Interviewer: The target is the ferrous iron transporter FeoA-like domain-containing protein from Bacillota: MKTLEQLNIGDKMIVKNLSKESTVRRRLLDMGITPGVSLEVTGKAPFGDPIEILVRGYKLSLRKNEAESVMGE

The starting antibody Fv, numbered sequentially along each chain, is: VH: QVQLQQSGAELSKPGASVKMSCKASGYTFTNYIMHWIKQRPGQGLEWIGYIDVYNGDTEYNQNFKDKATLTADKSSSTAYMELSSLTSEDSAVYYCARLISYDSYWGQGTTLTVSS VL: DIQLTQSPSSLAVSAGDNVTMSCKSSQSLLEDIRGNLFFAWYQQKPGQSPKLLIYWASTRSSGVPDRFTGSGSGTDFTLTISRVQVEDLAIYYCHQSESGYTFGGGTKLEIK

Backbone model:
């Protein structure tokens, strides 16, 4: 099981778990990053922050700490 | 096509409990969280809470944590809300909604009337 | 929790008018380098469920006419409807989902 932050551009993930930290978890859920969803990394800035993903047909940008809170396969 | 079909109108007495349902179709039920929203007549929308259908986790508006209980049944693609210790302040339309920041689908609402 | 205050509470205009309504947040809804601003406008027509109109403060939801414009940042947000039409009769709610989930009190738009 990997974190979203560990993925390379072009990699895909099915989300399994989110961090239990309430503020980060709530924000991820509202972005549509929920257990069971599929996502793809479409971009990464230098040093891996921010990270661009495609989820549910939408492009979103995550901070590195948010991407570290998303775990999946 | 996404549809959220809510259970019919409820008429209840003060002090009782009521459980209403929200049946989802047209999408993978476990891939989204389900929100519940209250709207009293002539008033605005008030968030009650959500349930993460995948794992059963819930979060509640503090005003509702002793009032509402959210559950879900994956096998029937149905979310439930139970309201306890009813008072006249609970008379409202209650919506289930599949909400994320860029997309929303709402049920048609369930009207609850609490009368003495 | 973040409080959202809408003004005016109601207004009545003629078809073809331009209208502006505002929503003020008790706390700044600032997004830094991510560019995501979790603020939305909902439209609720008489007898209907709410419908997402604007998300990320300024992006129109699918099928929403371009006469609807959302703008603002921080604590001050605006919905503008140009050339209002009879079908725009509704209550408009602002919504934030950055910290909790909060709706504003609504602005009722009536068409003379």
């Amino acid at each position: 099981m990997k974190t979203l932050e560990q993925l390379n551009i072009g990699d895909k993930m099915i989300v399994k778990n989110l961090s239990k930290e309430s503020t980060v978890r709530r924000r991820l859920l509202d972005m549509g990053i929920t257990p069971g969803v599929s996502l793809e990394v479409t971009g990464k800035a230098p040093f891996g922050d921010p990270i661009e993903i495609l989820v549910r047909g939408y492009k979103l940008s995550l901070r590195k700490n948010e991407a570290e809170s998303v775990m999946g396969e | 096509q996404v549809q959220l079909q809510q259970s019919g109108a409820e008429l209840s007495k003060p002090g009782a409990s009521v459980k209403m349902s929200c049946k989802a179709s047209g999408y993978t039920f476990t891939n989204y969280i389900m929100h519940w929203i209250k709207q009293r007549p002539g008033q605005g929308l008030e968030w009650i809470g959500y349930i993460d259908v995948y794992n059963g986790d819930t979060e509640y508006n503090q005003n509702f944590k002793d009032k509402a209980t959210l559950t879900a049944d994956k096998s029937s693609s149905t979310a439930y809300m139970e309201l306890s210790s009813l008072t006249s302040e609970d008379s409202a339309v209650y919506y289930c909604a599949r909400l994320i920041s860029y997309d929303s689908y709402w049920g048609q609402g369930t009207t609850l009337t609490v009368s003495s | 929790d973040i409080q959202l205050t809408q003004s005016p509470s109601s207004l009545a205009v003629s078809a073809g008018d331009n209208v502006t309504m505002s929503c003020k947040s008790s706390q700044s809804l600032l997004e830094d380098i991510r560019g995501n601003l979790f603020f939305a406008w909902y439209q609720q027509k008489p007898g209907q469920s709410p419908k997402l109109l604007i998300y990320w403060a300024s992006t129109r939801s699918s099928g929403v006419p371009d006469r609807f414009t959302g703008s603002g940042s921080g604590t001050d947000f605006t919905l503008t409807i140009s050339r209002v039409q009879v079908e725009d009769l509704a209550i408009y709610y602002c919504h934030q989902s950055e910290s909790g989930y909060t709706f504003g009190g609504g602005t009722k738009l009536e068409i003379k």

Designer: Every structure and binding outcome here is a prediction, with no measurement behind it.

Interviewer: What does heavy Y32A/Y54R/S101D do?

Designer: It is predicted to impair binding greatly. Originally, heavy Y32 hydrogen-bonds to target R56, heavy Y54 rests on target P35, and heavy S101 bonds to target D30's backbone. The candidate cannot be placed reliably, so the cause is unclear.

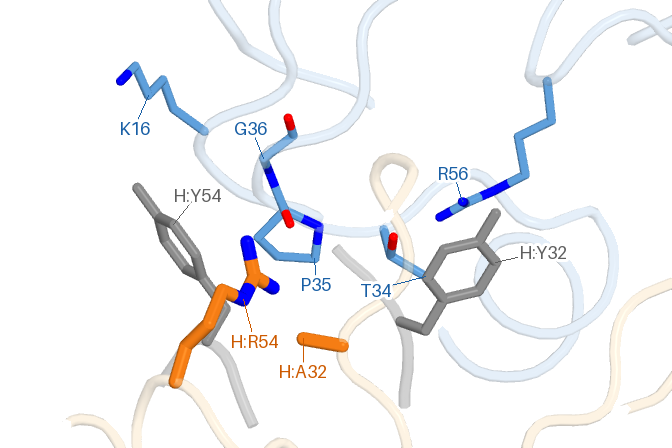
Heavy Y54R/Y32A is overlaid on the earlier pose near target P35 and R56, with old side chains gray, new ones orange and target residues blue. In every panel, a dashed line is a polar contact in that particular model; the text counts only contacts that most of the models share.

Interviewer: And heavy N31S with light R34Y/G100P?

Designer: Predicted binding is essentially unchanged, so the starting design stays. Light Y34 settles against target P50 and S61, heavy S31 keeps the backbone hydrogen bonds, and light P100 remains peripheral.

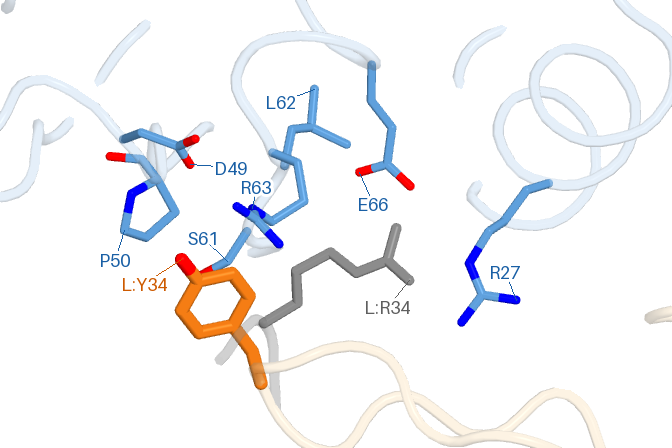
Light R34Y is shown near target P50 and S61.

Interviewer: What about heavy Y32K/Y54F?

Designer: That is computed to be highly unfavorable. Lysine might repel target R56, the former partner of heavy Y32, but no dependable pose supports that inference.

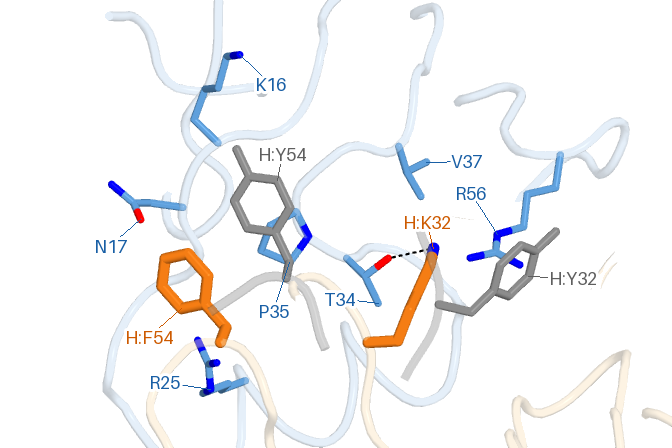
Heavy Y32K/Y54F appears with target P35 and R56.

Interviewer: How does heavy S101Q with light R34D fare?

Designer: It is expected to be a stronger binder and becomes the best design so far. Heavy Q101 keeps the backbone bond to target D30 and packs against target D30 and M31. Light D34 hydrogen-bonds to target S61's backbone and side chain, which arginine only grazed. Either substitution could be responsible.

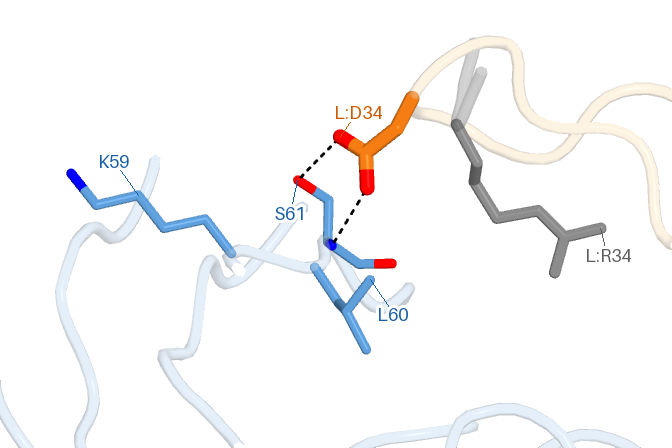
Light R34D is shown near target S61, with the old binder overlaid on the new pose.

Interviewer: From there, heavy N55S with light S97D?

Designer: The pair is predicted to impair binding. Light S97's hydrogen bond to target D30 gives way to two neighboring negative charges, which probably repel. Heavy position 55 loses only faint contacts.

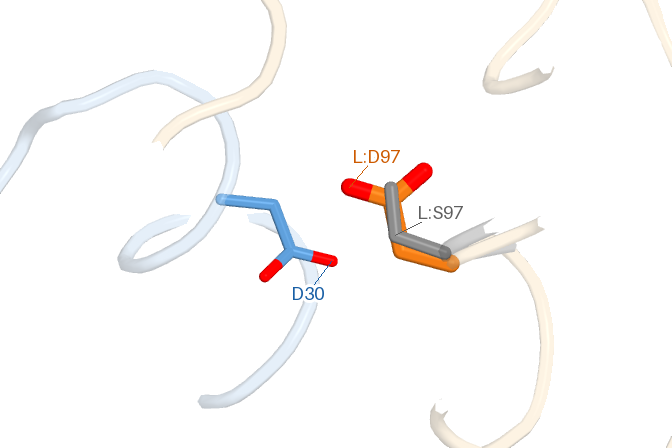
Light S97D appears beside target D30.

Interviewer: And heavy Y32E/Y54W with light S97N?

Designer: This is computed to be about neutral and is not kept. Heavy E32 forms a salt bridge with target R56, but heavy W54 loses the tyrosine's packing and light N97 loses the bond to target D30. Gains and losses may cancel.

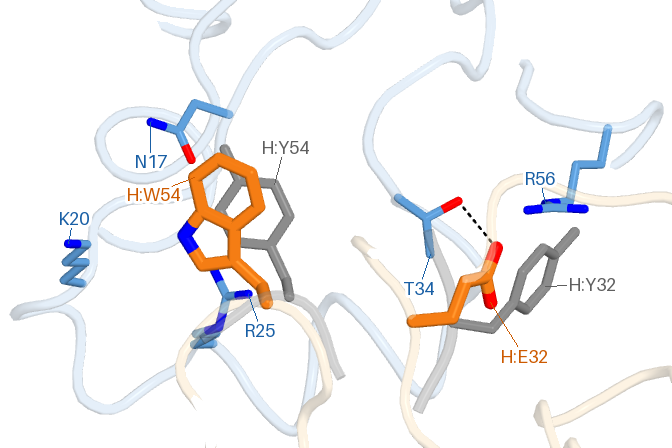
Heavy Y54W/Y32E is shown near target N17, R25 and R56, with the old binder overlaid on the new pose.

Interviewer: What happens with light S97Y/Y101R?

Designer: A much weaker binder is expected. Light R101 gains a salt bridge to target D30, but light S97's hydrogen bond disappears, as does some heavy-chain packing against target L29, P35 and G36. The new side chains may crowd this spot.

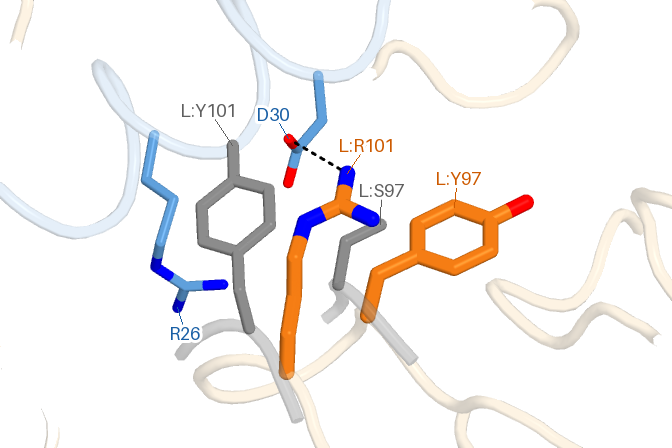
Light Y101R/S97Y appears with target R26 and D30.

Interviewer: How about heavy N31E with light L30E/E98D?

Designer: This candidate is predicted to improve binding and is carried forward. Light D98 gains a salt bridge and a backbone hydrogen bond to target R27, where the longer glutamate had no lasting contact. Light E30 brushes that arginine, and heavy E31 retains the backbone bonds. The bridge is a plausible contributor, though not isolated.

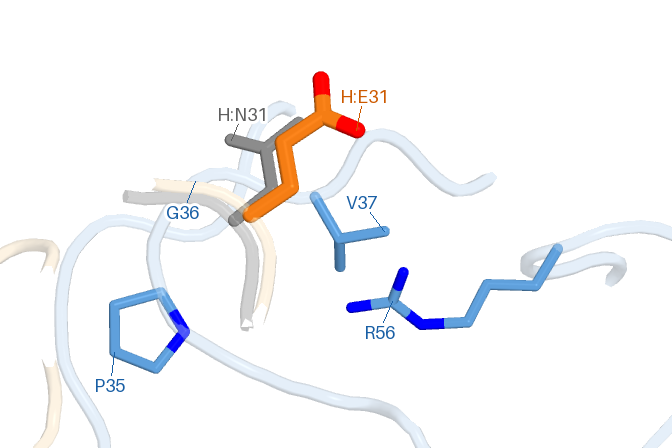
Heavy N31E is shown near target G36 and R56.

Interviewer: And heavy E31D with light D98F?

Designer: That is computed to be unfavorable. Heavy D31 preserves the backbone bonds, whereas light F98 gives up both links to target R27, the likelier cause.

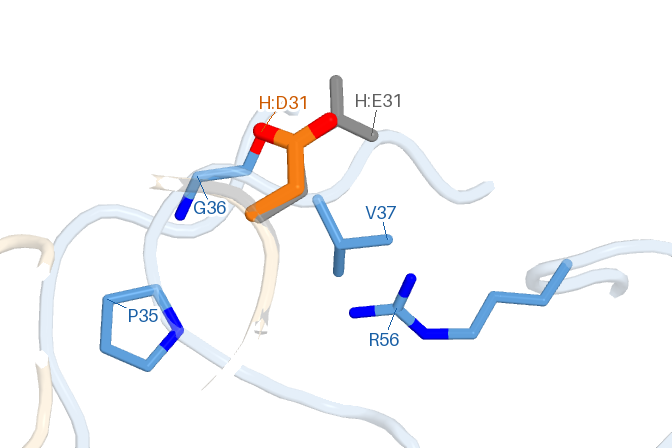
Heavy E31D appears near target G36 and R56.

Interviewer: What does heavy I100V/Y102L do?

Designer: It is predicted to impair binding sharply. The smaller heavy V100 no longer packs against target D30. Heavy L102 still meets target Y58 but loses the tyrosine's packing and hydrogen bond with target M31.

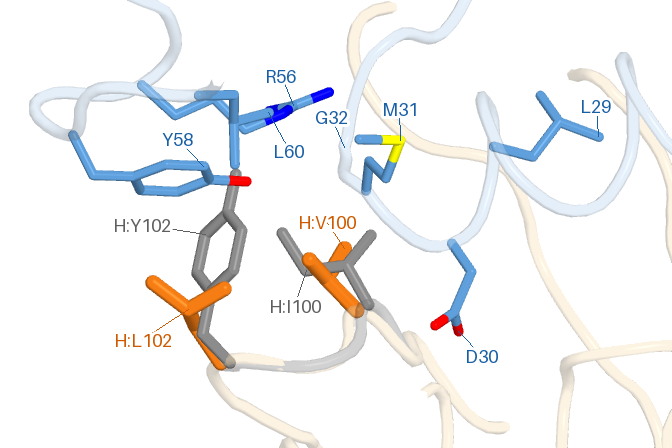
Heavy I100V/Y102L is shown with target D30, M31 and Y58.

Interviewer: And heavy I100L with light D34E/G100A?

Designer: This is expected to be a weaker binder. Heavy L100 loses packing against target D30, light E34 loses the bond to target S61's backbone, and light A100 stays marginal. Branching and length seem to matter even when the chemistry is conserved.

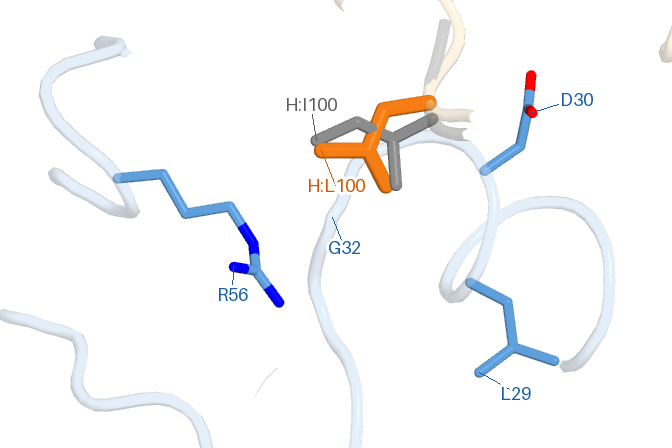
Heavy I100L appears beside target D30 and G32.

Interviewer: What about heavy N55S/Y102S?

Designer: The computed effect is strongly unfavorable. Serine at heavy 102 is apparently too short to reach target M31 and Y58, and light W56 also loses its hold on target Y58. Heavy N55S again removes only glancing contacts.

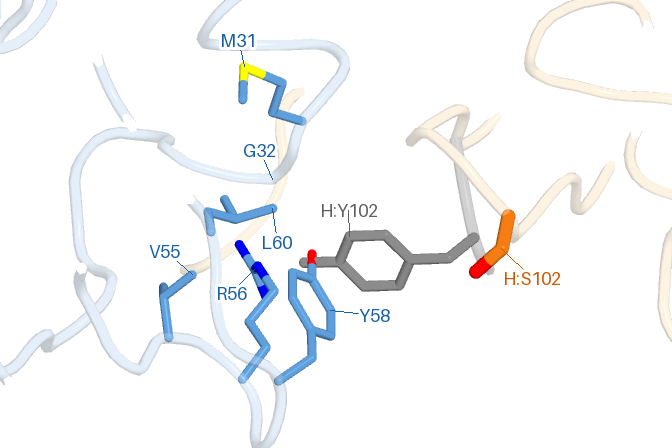
Heavy Y102S is shown near target M31 and Y58.

Interviewer: How does heavy Y50I/Y102G with light I33D fare?

Designer: It is predicted to impair binding. Heavy G102 loses the tyrosine's contacts, light D33 loses snug packing around target P50 and S61, and heavy position 50 trades target L29 for R26. The pose shifts, breaking hydrogen bonds to target T34 and R56, so blame is hard to assign.

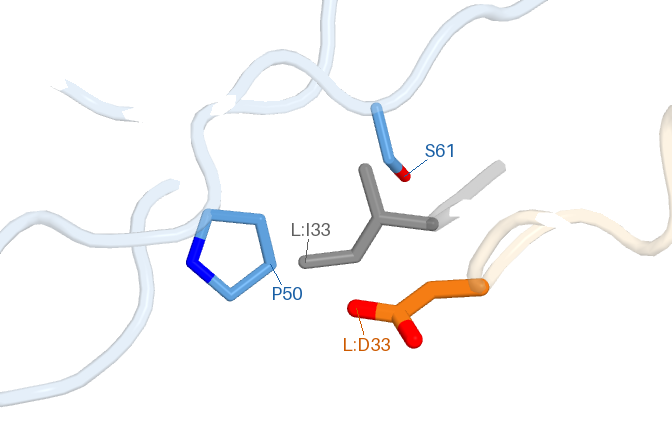
Light I33D appears near target P50 and S61, with the old binder overlaid on the new pose.

Interviewer: And heavy Q101S with light E30L/D34R?

Designer: Restoring these starting residues is expected to give a far weaker binder. Heavy S101 still bonds to target D30 but loses packing against target M31, while light R34 lies against target S61 without aspartate's hydrogen bonds.

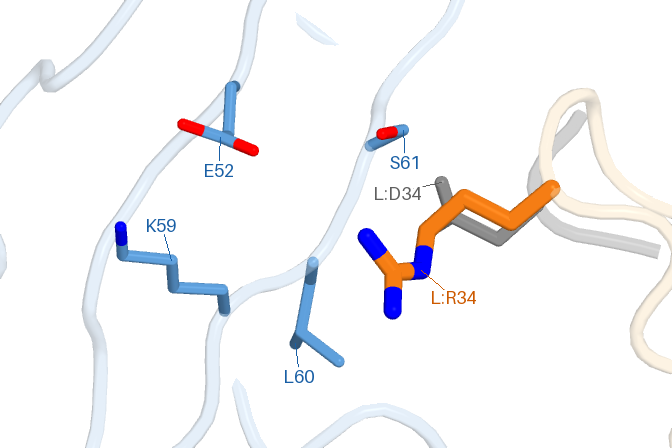
Light D34R is shown with target L60 and S61.

Interviewer: What happens with heavy T30D/Y102F?

Designer: It is computed to be very unfavorable. Heavy F102 keeps its contact with target Y58 but loses both the hydrogen bond and the packing at target M31. Heavy position 30 stays peripheral, so the missing hydroxyl is the main suspect, although the added charge could contribute.

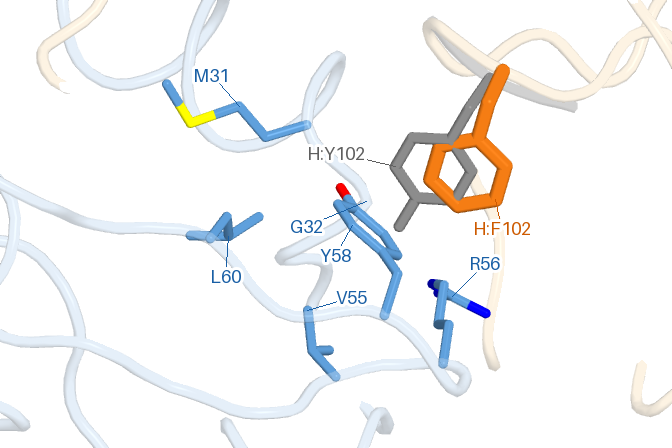
Heavy Y102F appears near target M31 and Y58.

Interviewer: How about light E31P/D32S?

Designer: This is predicted to improve binding and becomes the best design so far. Both new residues only skim the target, so their own contacts explain little. Elsewhere, light E30 gains a backbone hydrogen bond to target R27, heavy Q101 adds a bond to target D30, and heavy W47 meets target R26. Proline may help shape the loop.

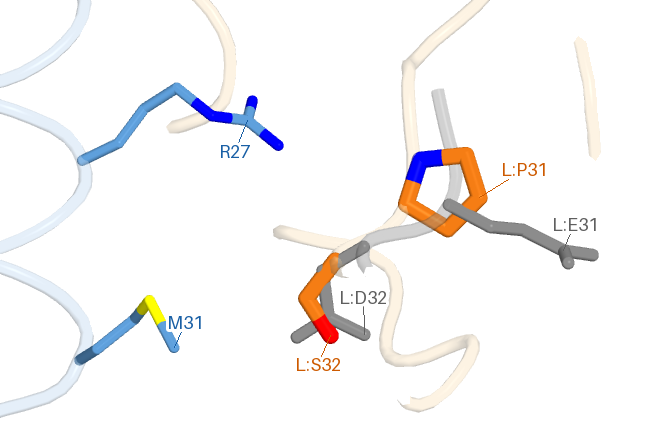
Light D32S/E31P is shown with target R27 and M31.

Interviewer: And heavy I100Y with light G100S?

Designer: A weaker binder is expected. Heavy Y100 adds contacts with target T34 and R56, including a hydrogen bond, but heavy I33 and W47 lose their packing against target L29 and R26. Light S100 stays marginal. The large ring may displace other parts of the interface.

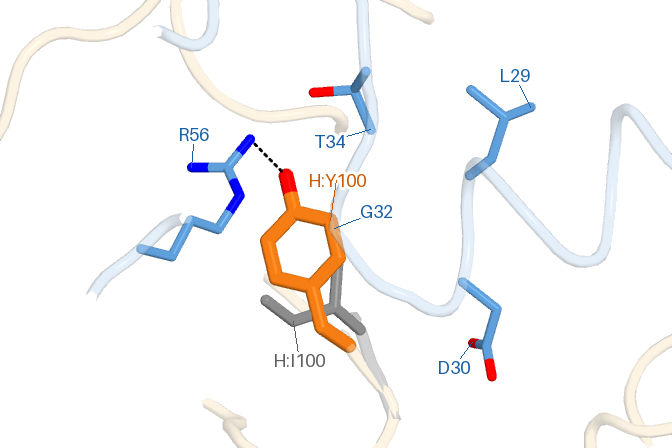
Heavy I100Y appears near target G32, T34 and R56.

Interviewer: What does heavy Y54L with light T59N do?

Designer: It is predicted to make little difference and is not kept. Heavy L54 retains target P35 but loses target K16 and G36, perhaps offset by new contacts to them from heavy N55 and E31. Light position 59 has no stable contact either way.

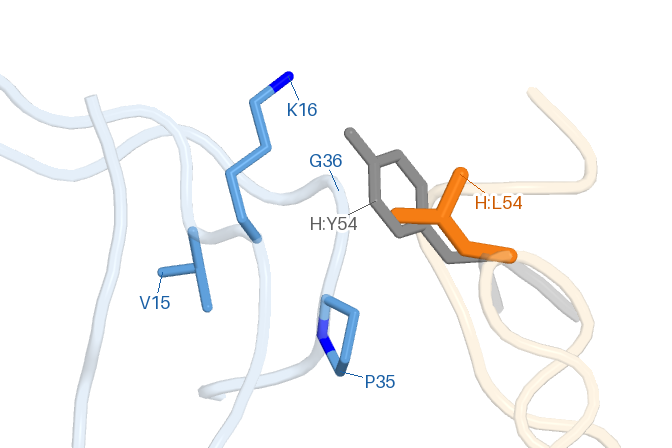
Heavy Y54L is shown with target K16, P35 and G36.

Interviewer: Which design is best overall?

Designer: The one carrying heavy N31E/S101Q and light L30E/E31P/D32S/R34D/E98D, expected to be a far stronger binder than the start: VH: QVQLQQSGAELSKPGASVKMSCKASGYTFTEYIMHWIKQRPGQGLEWIGYIDVYNGDTEYNQNFKDKATLTADKSSSTAYMELSSLTSEDSAVYYCARLIQYDSYWGQGTTLTVSS VL: DIQLTQSPSSLAVSAGDNVTMSCKSSQSLEPSIDGNLFFAWYQQKPGQSPKLLIYWASTRSSGVPDRFTGSGSGTDFTLTISRVQVEDLAIYYCHQSDSGYTFGGGTKLEIK

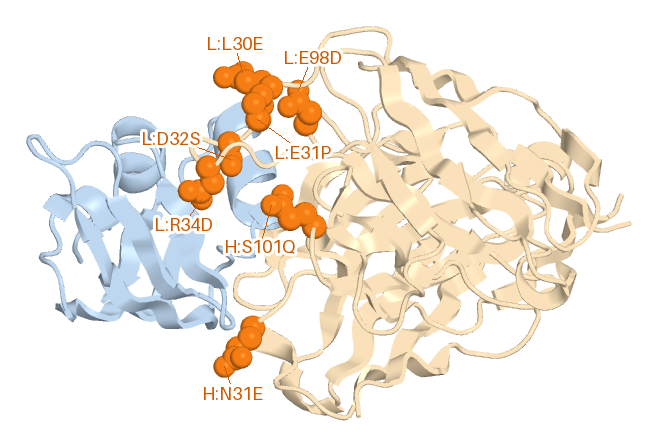
The final complex shows the target in pale blue, the binder in pale orange and the substituted side chains as orange spheres.

Interviewer: What does this target want from a binder?

Designer: The predictions favor a close fit around target D30, M31 and G32: isoleucine at heavy 100, glutamine at heavy 101, tyrosine with its hydroxyl at heavy 102, and a small hydrogen-bonding serine at light 97. They also favor short acidic side chains at light 34 and 98, facing target S61 and R27 respectively. Around these, heavy D57 and E59 pair with target arginines, heavy Y32 bonds to target R56, and light I33, F38 and W56 supply hydrophobic packing. Heavy 54 appears more tolerant.

Because the substitutions come in groups, individual preferences remain inferences. Still, the predictions argue against an acid or bulky ring at light 97, alanine or lysine at heavy 32, and even conservative replacements for heavy I100 or Y102.